# Antibody Fv against an Amycolatopsis GntR family transcriptional regulator

Target: MTRNPAEMVPFEQLADDLRTRIRAGQLAPGDKLPSARELAATQGVAPNTASRALRLLVDEGWATSRGPVGTFVSDSIPEGDEPLTLAAVAQQVADLSRTVADLQRKIEGT

Starting heavy (HC) and light (LC) variable domains, each numbered sequentially: VH: QVQLVQSGAELKKPGASVKLSCKASGYTFTYRAISWVKQATGQGLEWIGEINPGKGETYYNEKFKGRATLTADKSTSTAYMELRSLRSEDSAVYFCARLNGFTGFAIWGTGTTVTVSS VL: DIQMTQSPSSLSASVGDRVTITCKASDHIYLNLAWYQQKPGQAPRLLISGDSNLETGVPSRFSGSGTGKDYTLTISSLQPEDFATYYCQQNREYPYTFGGGTKVEIK

Folding the sequences together gives this model.
Amino acid sequence: MTRNPAEMVPFEQLADDLRTRIRAGQLAPGDKLPSARELAATQGVAPNTASRALRLLVDEGWATSRGPVGTFVSDSIPEGDEPLTLAAVAQQVADLSRTVADLQRKIEGT
Amino acid sequence: QVQLVQSGAELKKPGASVKLSCKASGYTFTYRAISWVKQATGQGLEWIGEINPGKGETYYNEKFKGRATLTADKSTSTAYMELRSLRSEDSAVYFCARLNGFTGFAIWGTGTTVTVSS
Amino acid sequence: DIQMTQSPSSLSASVGDRVTITCKASDHIYLNLAWYQQKPGQAPRLLISGDSNLETGVPSRFSGSGTGKDYTLTISSLQPEDFATYYCQQNREYPYTFGGGTKVEIK
């Protein structure tokens, strides 16, 4: 489930563009991503914005940091079209809570 | 070496369909998107669409949506483009090409000529 | 869609001339631009990616510049093998779009 681009802050927009390129096969597993400086230059954003976008990709499993060598597209990209959101996690918690409540009722009814 | 080898010339009548092939070699086929580009005789270049062979995801230029279908066969490392309801303006050379990251299309097939005539 | 406006549509030049071709995007493409050379009966050949990244095997007389919406391909000293049609192309967003082309002819 993709958020409307107009609702994203700059680093989220850049991260979404990179995820889209990875999903499309424009960036392949093992490819070296541009440095934050290079990415900022090519995408017209501040270096800190590019840095945050790269960090988000690493945190989400789209990329792997190899320290001073650089950041590389992961060999295994996340399943689905989007990373987990707070809303998606909240929904999973709600579903699990209902399941637990149902199981508890069944146990007490025996 | 990376190569894209395209199928041979096609002669079709209006209203028919054509399915063009693009066989890839020299790299992991499922890792990289393949695009298709149209060039009518003496005309410019027009992007048709792109397929990720690994996931099967496709992206189309709106001008071709509904008539063009991109597919890929992982077992033969071959991408396909089917164009339906052919018209005379579909007469063109059709290229497959591979994009690497941000660098544009560095690898092109040799092109397949499609001629649509009554 | 991002439209690519390329100019001139054709030009005549002599061997040794400096040739400049321009390409303007209808929206910011932030250096997501490529330049191609095409000769009759051949597939396009990638010359430059980004603003100025010369592809392997492309002569150094070819150079690119630009930023934002406005980009330039320059051939510093035209050679006989450079008579061809040149295209710009943006890969910032789908659909990818090409400029209309510039035919470079011998005078």
């Amino acid at each position: 489930m993709t958020r409307n681009p107009a609702e994203m802050v700059p680093f989220e927009q850049l991260a979404d563009d990179l995820r889209t390129r990875i999903r499309a096969g424009q960036l392949a597993p093992g490819d070296k991503l541009p440095s934050a400086r290079e990415l900022a230059a090519t995408q017209g954003v501040a270096p800190n914005t590019a840095s945050r976008a790269l960090r988000l990709l690493v945190d989400e499993g789209w990329a792997t940091s190899r320290g001073p060598v650089g950041t590389f597209v992961s060999d295994s990209i996340p399943e689905g079209d989007e990373p987990l959101t707070l809303a998606a996690v909240a929904q999973q918690v709600a579903d699990l809570s209902r399941t637990v409540a149902d199981l508890q009722r069944k146990i007490e009814g025996t | 070496q990376v190569q894209l080898v395209q199928s041979g010339a096609e002669l079709k009548k209006p209203g028919a369909s054509v399915k063009l092939s693009c066989k890839a070699s020299g790299y992991t086929f499922t890792y990289r998107a393949i695009s298709w580009v149209k060039q009518a005789t003496g005309q410019g270049l027009e992007w048709i669409g792109e397929i990720n062979p690994g996931k099967g995801e496709t992206y189309y230029n709106e001008k071709f949506k509904g008539r063009a279908t991109l597919t890929a066969d992982k077992s033969t490392s071959t991408a396909y483009m089917e164009l339906r309801s052919l018209r005379s303006e579909d007469s063109a050379v059709y290229f497959c090409a591979r994009l690497n990251g941000f660098t544009g299309f560095a690898i092109w097939g040799t092109g397949t000529t499609v001629t649509v005539s009554s | 869609d991002i439209q690519m406006t390329q100019s001139p549509s054709s030009l005549s030049a002599s061997v040794g001339d400096r040739v400049t071709i321009t390409c303007k995007a209808s929206d910011h493409i932030y250096l997501n631009l490529a330049w191609y050379q095409q000769k009759p009966g051949q597939a396009p050949r990638l010359l430059i990616s980004g603003d100025s990244n010369l592809e392997t095997g492309v002569p150094s007389r070819f150079s690119g510049s630009g930023t934002g919406k406005d980009y330039t391909l320059t051939i510093s000293s035209l050679q006989p093998e450079d008579f061809a049609t040149y295209y710009c192309q943006q890969n910032r967003e789908y659909p990818y779009t090409f400029g209309g082309g510039t035919k470079v002819e011998i005078k």

All structures and binding effects here are computed, and none has been tested experimentally.

## Step 1: HC F29S/Y31N/A33F

The starting design is the reference. In CDR-H1, F29 has no steady contact, Y31 rests on target P29, and A33 lies against target G25, sharing a backbone hydrogen bond. Modeling these swaps suggests much poorer binding, so they are dropped. No reliable pose emerges; phenylalanine may be too bulky for A33's close approach.

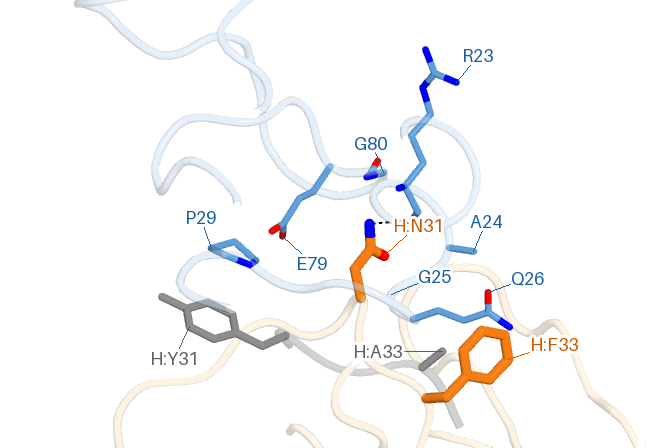
HC A33F and Y31N near target G25 and P29, with old side chains gray, new ones orange and target residues blue. Dashes in these pictures mark polar contacts in a single prediction; only those that persist from model to model count as bonds in the text.

## Step 2: HC Y31E/L99F, LC Y94F

HC Y31 touches target P29. HC L99 (CDR-H3) lies against target Q26, to which LC Y94 (CDR-L3) hydrogen-bonds. This variant is predicted to be a far weaker binder than the reference and is discarded. Its placement is uncertain, though losing the Y94 hydroxyl could contribute.

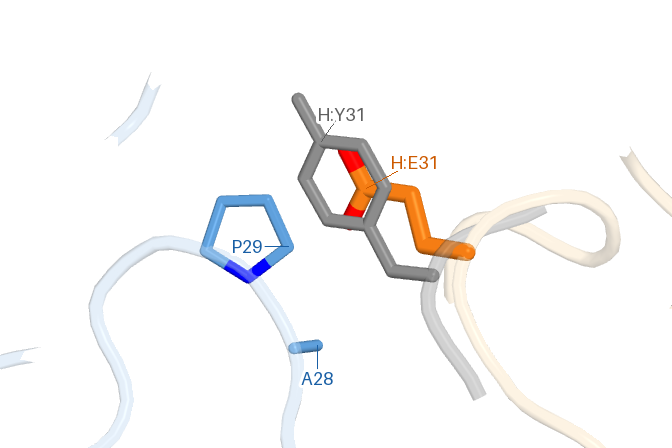
HC Y31E beside target A28 and P29.

## Step 3: HC R32F, LC Y30N/R92K

HC R32 (CDR-H1) covers target A28 and forms a salt bridge with target D31. LC Y30 (CDR-L1) touches target Q43 and G44, and LC R92 (CDR-L3) hydrogen-bonds to that glutamine. The swaps sharply weaken predicted affinity and are not kept. The model finds no convincing pose, possibly because phenylalanine cannot pair with aspartate.

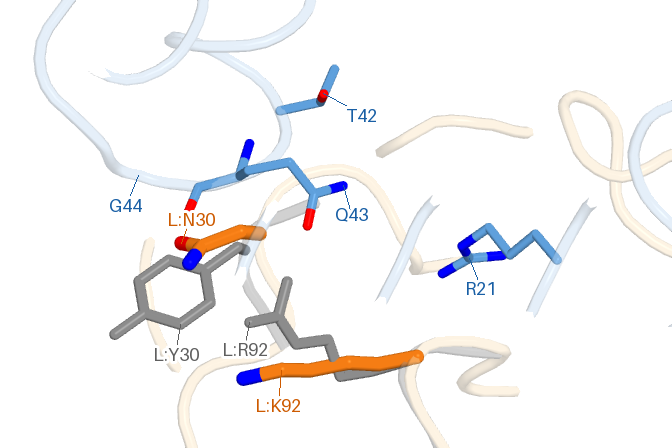
LC Y30N and R92K overlaid on the reference pose, near target R21 and Q43.

## Step 4: HC R32Y/E57D, LC Y30F/L31F

HC R32 pairs with target D31, while HC E57 (CDR-H2) grazes target R23. In CDR-L1, Y30 meets target Q43 and G44, and L31 meets target T42. Introducing these swaps greatly decreases computed affinity, and the reference stays. Docking is unresolved, and the missing R32 charge is again a suspect.

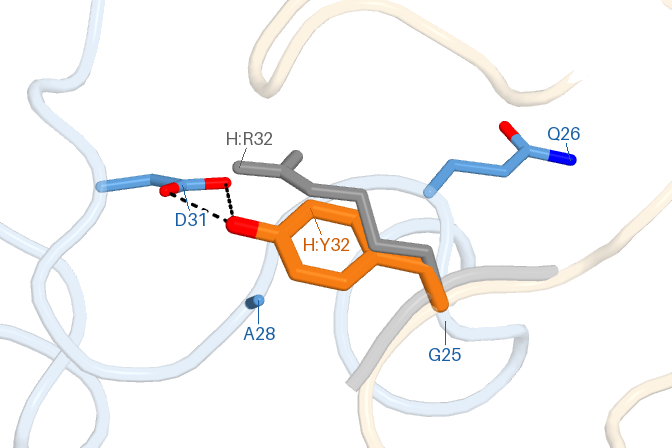
HC R32Y near target A28 and D31.

## Step 5: HC G101R, LC N32Y/Y94F

HC G101 (CDR-H3) bonds backbone to backbone with target Q26, which also hydrogen-bonds to LC Y94. LC N32 (CDR-L1) only brushes target R21, T42 and Q43. The variant is expected to bind far less tightly and is set aside. It has no dependable pose; the new arginine might repel target R21, or the Y94 hydroxyl might be missed.

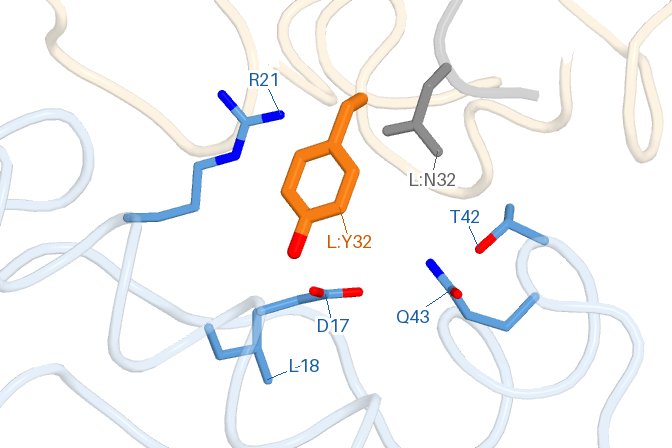
LC N32Y near target D17, R21 and Q43.

## Step 6: HC Y31L, LC Y94V/Y96G

HC Y31 rests on target P29, and the two CDR-L3 tyrosines hydrogen-bond to target Q26. Modeling suggests poorer binding, so the reference is unchanged. The pose is uncertain, but neither valine nor glycine offers a polar side chain to replace those bonds.

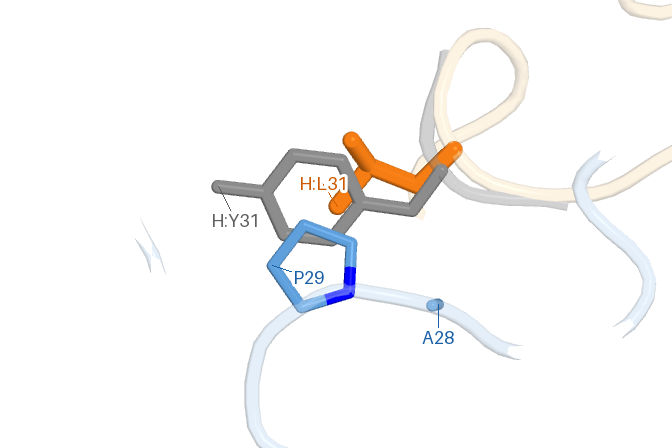
HC Y31L beside target A28 and P29.

## Step 7: HC G101L, LC Y30N/N32Y

HC G101 holds target Q26 through its backbone, LC Y30 touches target Q43 and G44, and LC N32 barely reaches the surface. This variant is a stronger predicted binder and becomes the reference.

HC L101 keeps the backbone bond and adds packing against target R21, Q26 and L27. LC Y32 hydrogen-bonds to target Q43, and LC N30 touches target T42. Elsewhere, HC N100 bonds to target D31 and the LC R92 backbone to target R21, while HC E50, Y59 and F102 lose contact with target Q26, A24 and R21, respectively. The longer side chains plausibly fill empty space. LC Y30N and N32Y now look less likely to explain steps 3 and 5.

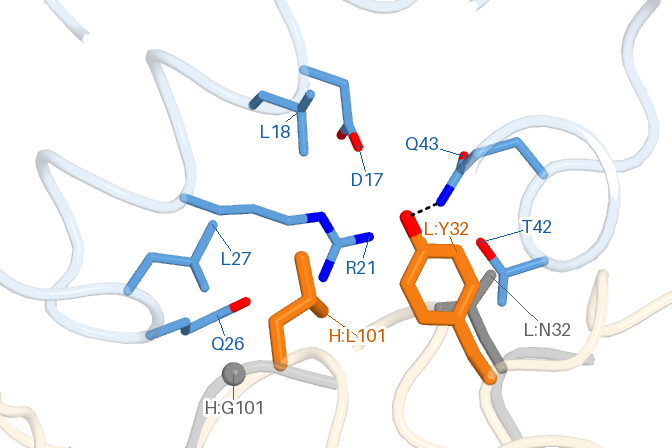
HC G101L and LC N32Y near target R21, Q26, L27 and Q43.

## Step 8: LC N53T/E55Q/N91W

N53 and E55 (CDR-L2) have no lasting target contact, and N91 (CDR-L3) bonds to target R21 through its backbone. The swaps improve predicted affinity, and all carry forward. W91 keeps that bond, and T53 and Q55 still make no steady contact. LC Y32 now leans on target R21, while HC F102 leaves target L18. These contacts do not clearly explain the gain.

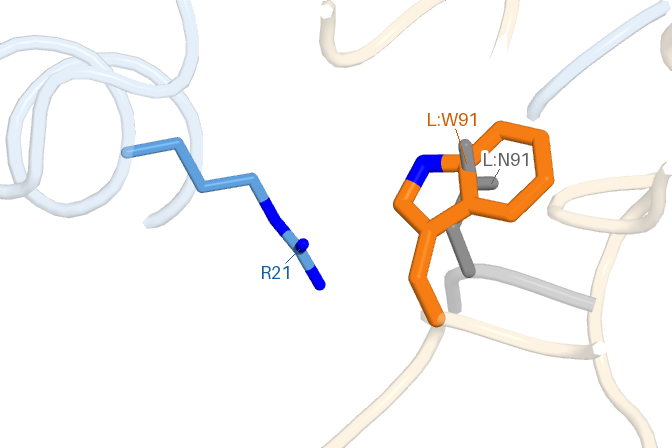
LC N91W beside target R21.

## Step 9: HC R32L, LC Y32G/Y96N

HC R32 pairs with target D31, LC Y32 lies against target R21 and bonds to target Q43, and LC Y96 bonds to target Q26. Introducing these swaps lowers computed affinity steeply, so they are dropped. No credible pose remains, perhaps because three polar anchors change at once.

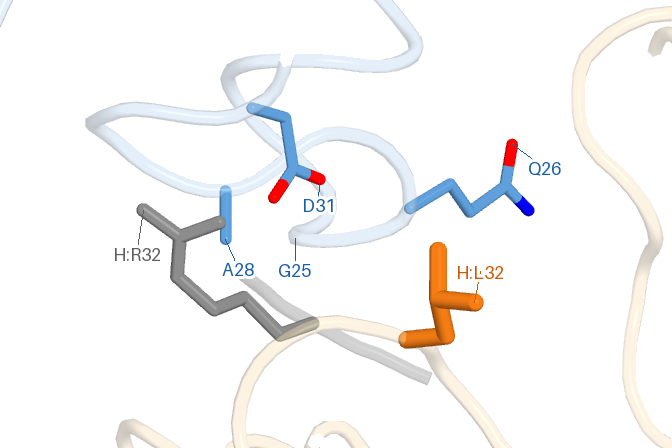
HC R32L near target A28 and D31.

## Step 10: HC Y31N/L101A, LC L31G/R92K

HC Y31 touches target P29, and HC L101 contacts target R21, Q26 and L27. LC L31 rests on target T42, and the LC R92 backbone bonds to target R21. The variant is predicted to bind more tightly and replaces the reference.

HC N31, HC A101 and LC K92 preserve their predecessors' contacts, LC G31 only skims target T42, and HC F102 regains target L18. Smaller side chains may let the loops settle better, though no single swap can be credited.

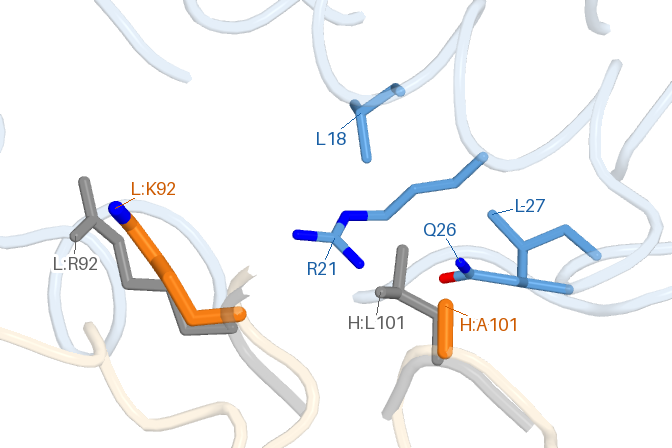
HC L101A and LC R92K near target R21, Q26 and L27.

## Step 11: HC N31Y, LC N30Y/G31L/W91N

All four swaps restore starting residues. HC N31 touches target P29, LC N30 touches target Q43, LC G31 skims target T42, and the LC W91 backbone bonds to target R21. Modeling suggests poorer binding, and the reference stands. The contacts persist, and LC L31 even adds packing and a backbone bond with target T42, so they leave the decline unexplained.

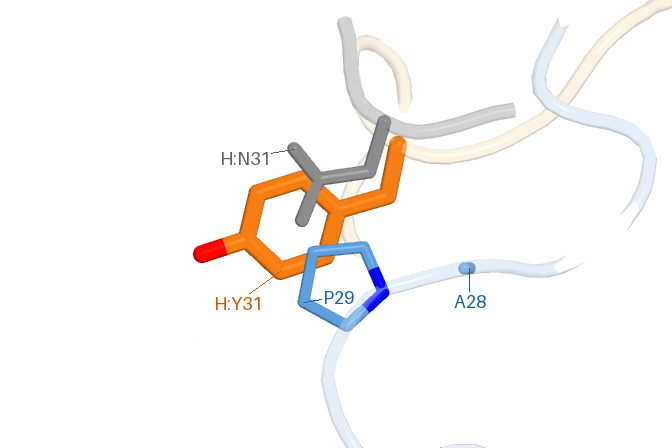
HC N31Y beside target A28 and P29.

## Step 12: HC N31V/A33I/K55N, LC Y32V

HC N31 and A33 meet target P29 and G25, while HC K55 (CDR-H2) has no steady partner. LC Y32 by now hydrogen-bonds to target D17, R21 and Q43. This variant is a much weaker predicted binder and is discarded. Its pose is unresolved; valine cannot make the tyrosine's bonds, and isoleucine may crowd target G25.

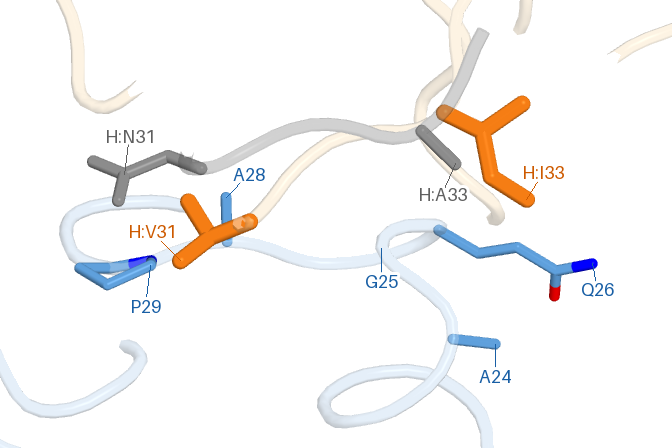
HC A33I and N31V near target G25 and P29.

## Step 13: HC N52T/L99S/F102Y, LC N30G

HC N52 (CDR-H2) bonds to the target R23 backbone and touches target A24. HC F102 (CDR-H3) nests among target L18, L27, P34 and L39. HC L99 and LC N30 touch target Q26 and Q43, respectively. The swaps strongly weaken predicted affinity and are not retained. No trustworthy pose results, but a hydroxyl may suit F102's hydrophobic pocket poorly.

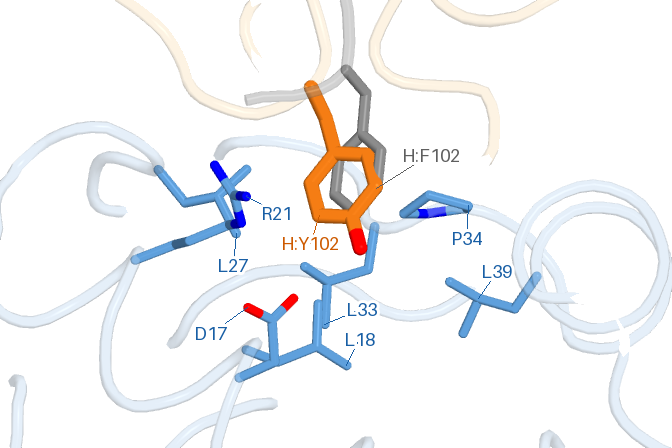
HC F102Y among target L18, L27, P34 and L39.

## Step 14: HC A33Y/E57D, LC Y32A

HC A33 sits against target G25, HC E57 grazes target R23, and LC Y32 links target D17, R21 and Q43. Introducing these swaps greatly decreases computed affinity, so the reference holds. Placement is uncertain; the variant probably both crowds the target loop and loses the tyrosine's network.

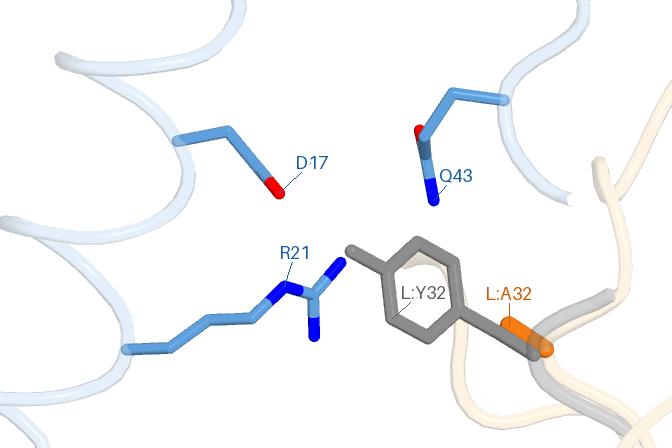
LC Y32A overlaid on the reference pose, near target D17, R21 and Q43.

## Step 15: HC E50R, LC Y32Q/Y94L

HC E50 (CDR-H2) and LC Y94 now only brush target A24 and Q26, whereas LC Y32 bonds to target D17, R21 and Q43. The variant is expected to bind far less tightly and is dropped. Without a reliable pose the cause is unclear, though glutamine lacks the ring that rests on target R21.

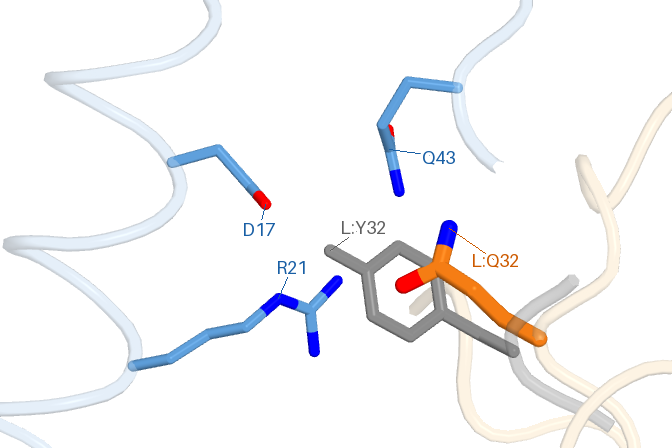
LC Y32Q overlaid on the reference pose, near target D17, R21 and Q43.

## Step 16: HC N31V/A101T, LC Y32N

HC N31 touches target P29, HC A101 fits against target R21, Q26 and L27, and LC Y32 holds its polar network. Modeling suggests much poorer binding, and nothing carries forward. HC V31 adds contact with target A28, HC T101 bonds to target R21, and LC G31 gains a backbone bond with target T42. LC N32, however, barely reaches target R21 and Q43, a loss that probably outweighs those additions.

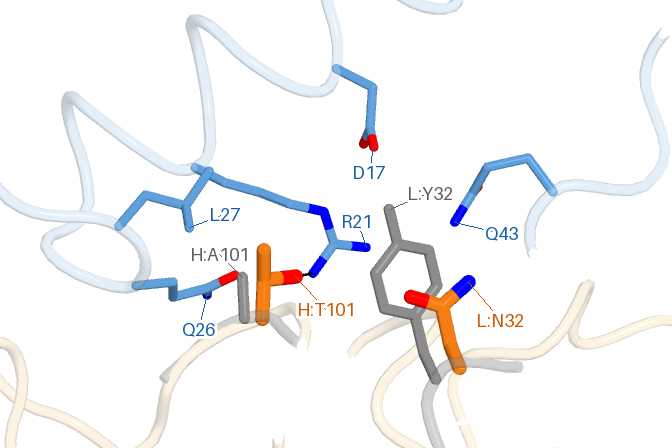
HC A101T and LC Y32N near target R21, Q26 and Q43.

## Step 17: HC N100T/F102Y, LC G31L/Y32Q

HC N100 (CDR-H3) bonds to target D31, and HC F102 fills the hydrophobic pocket. LC G31 skims target T42, and LC Y32 links target D17, R21 and Q43. This variant is a far weaker predicted binder and is set aside.

HC T100 loses its bond, and HC Y102 leaves target L27 for target T42 and Q43, bonding to the latter. LC Q32 keeps only the bond to target R21. New packing by LC L31 on target A41 and T42, and by LC W91 on target R21, apparently cannot offset the disturbed anchors.

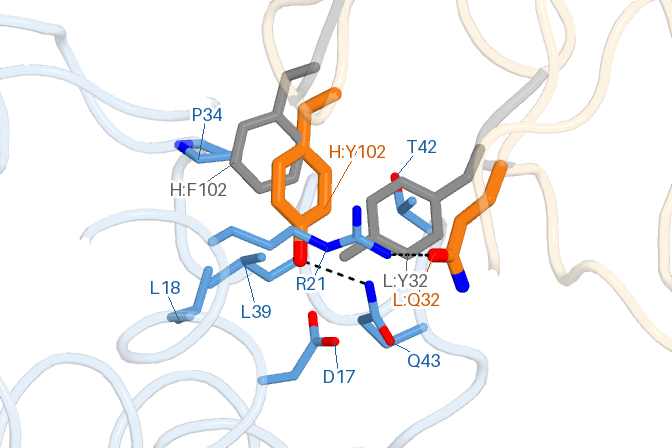
HC F102Y and LC Y32Q near target L18, R21, L39 and Q43.

## Step 18: HC N52V/L99F, LC N30I

HC N52 bonds to the target R23 backbone, HC L99 touches target Q26, and LC N30 touches target Q43. The swaps sharply weaken predicted affinity and are dropped. HC F99 and LC I30 keep their partners, with I30 adding a backbone bond. HC V52 merely grazes target A24 and G25, making the lost asparagine bond a likely cause.

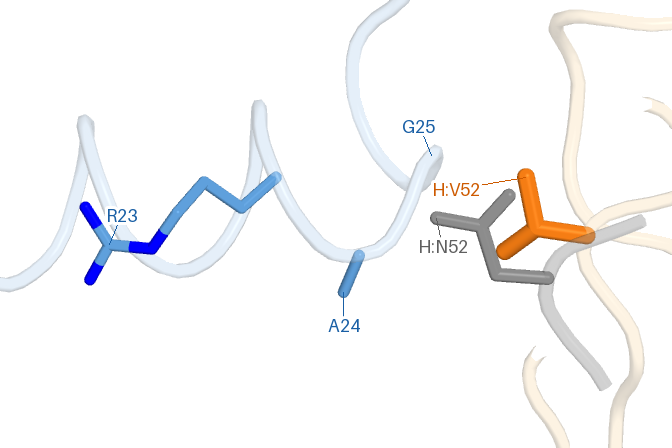
HC N52V near target R23, A24 and G25.

## What the predictions favor

The best design comes from step 10 and carries HC Y31N/G101A and LC Y30N/L31G/N32Y/N53T/E55Q/N91W/R92K. Its interface is confidently modeled, and its predicted binding is far better than the starting design's.

Final sequence: VH: QVQLVQSGAELKKPGASVKLSCKASGYTFTNRAISWVKQATGQGLEWIGEINPGKGETYYNEKFKGRATLTADKSTSTAYMELRSLRSEDSAVYFCARLNAFTGFAIWGTGTTVTVSS VL: DIQMTQSPSSLSASVGDRVTITCKASDHINGYLAWYQQKPGQAPRLLISGDSTLQTGVPSRFSGSGTGKDYTLTISSLQPEDFATYYCQQWKEYPYTFGGGTKVEIK

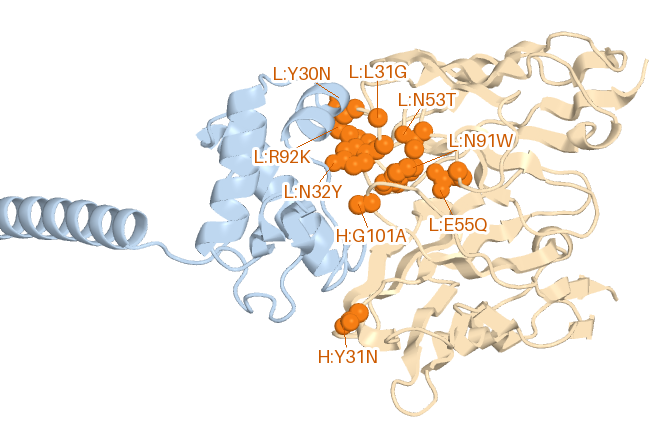
The final complex, with the target pale blue, the binder pale orange and side chains that differ from the start as orange spheres.

Because swaps always come in groups, preferences at single positions are inferences. The models favor a close fit along the target loop, with a small HC A33 against target G25 and alanine or leucine at HC 101 against target Q26. Backbone bonds hold both positions, and also join LC W91 and K92 to target R21.

Two aromatic rings appear central: HC F102 in the pocket of target L18, L27, P34 and L39, and LC Y32, whose ring and hydroxyl engage target D17, R21 and Q43. Around them, the predictions favor a positive HC R32 and a polar HC N100 at target D31, the HC N52 amide at the target R23 backbone, and LC Y96 with HC L99 at target Q26.

They argue against bulk at HC 33, an uncharged HC 32, a hydroxyl on HC F102, and smaller replacements for LC Y32. Extra contact with target T42 does not appear to repay the loss of these anchors.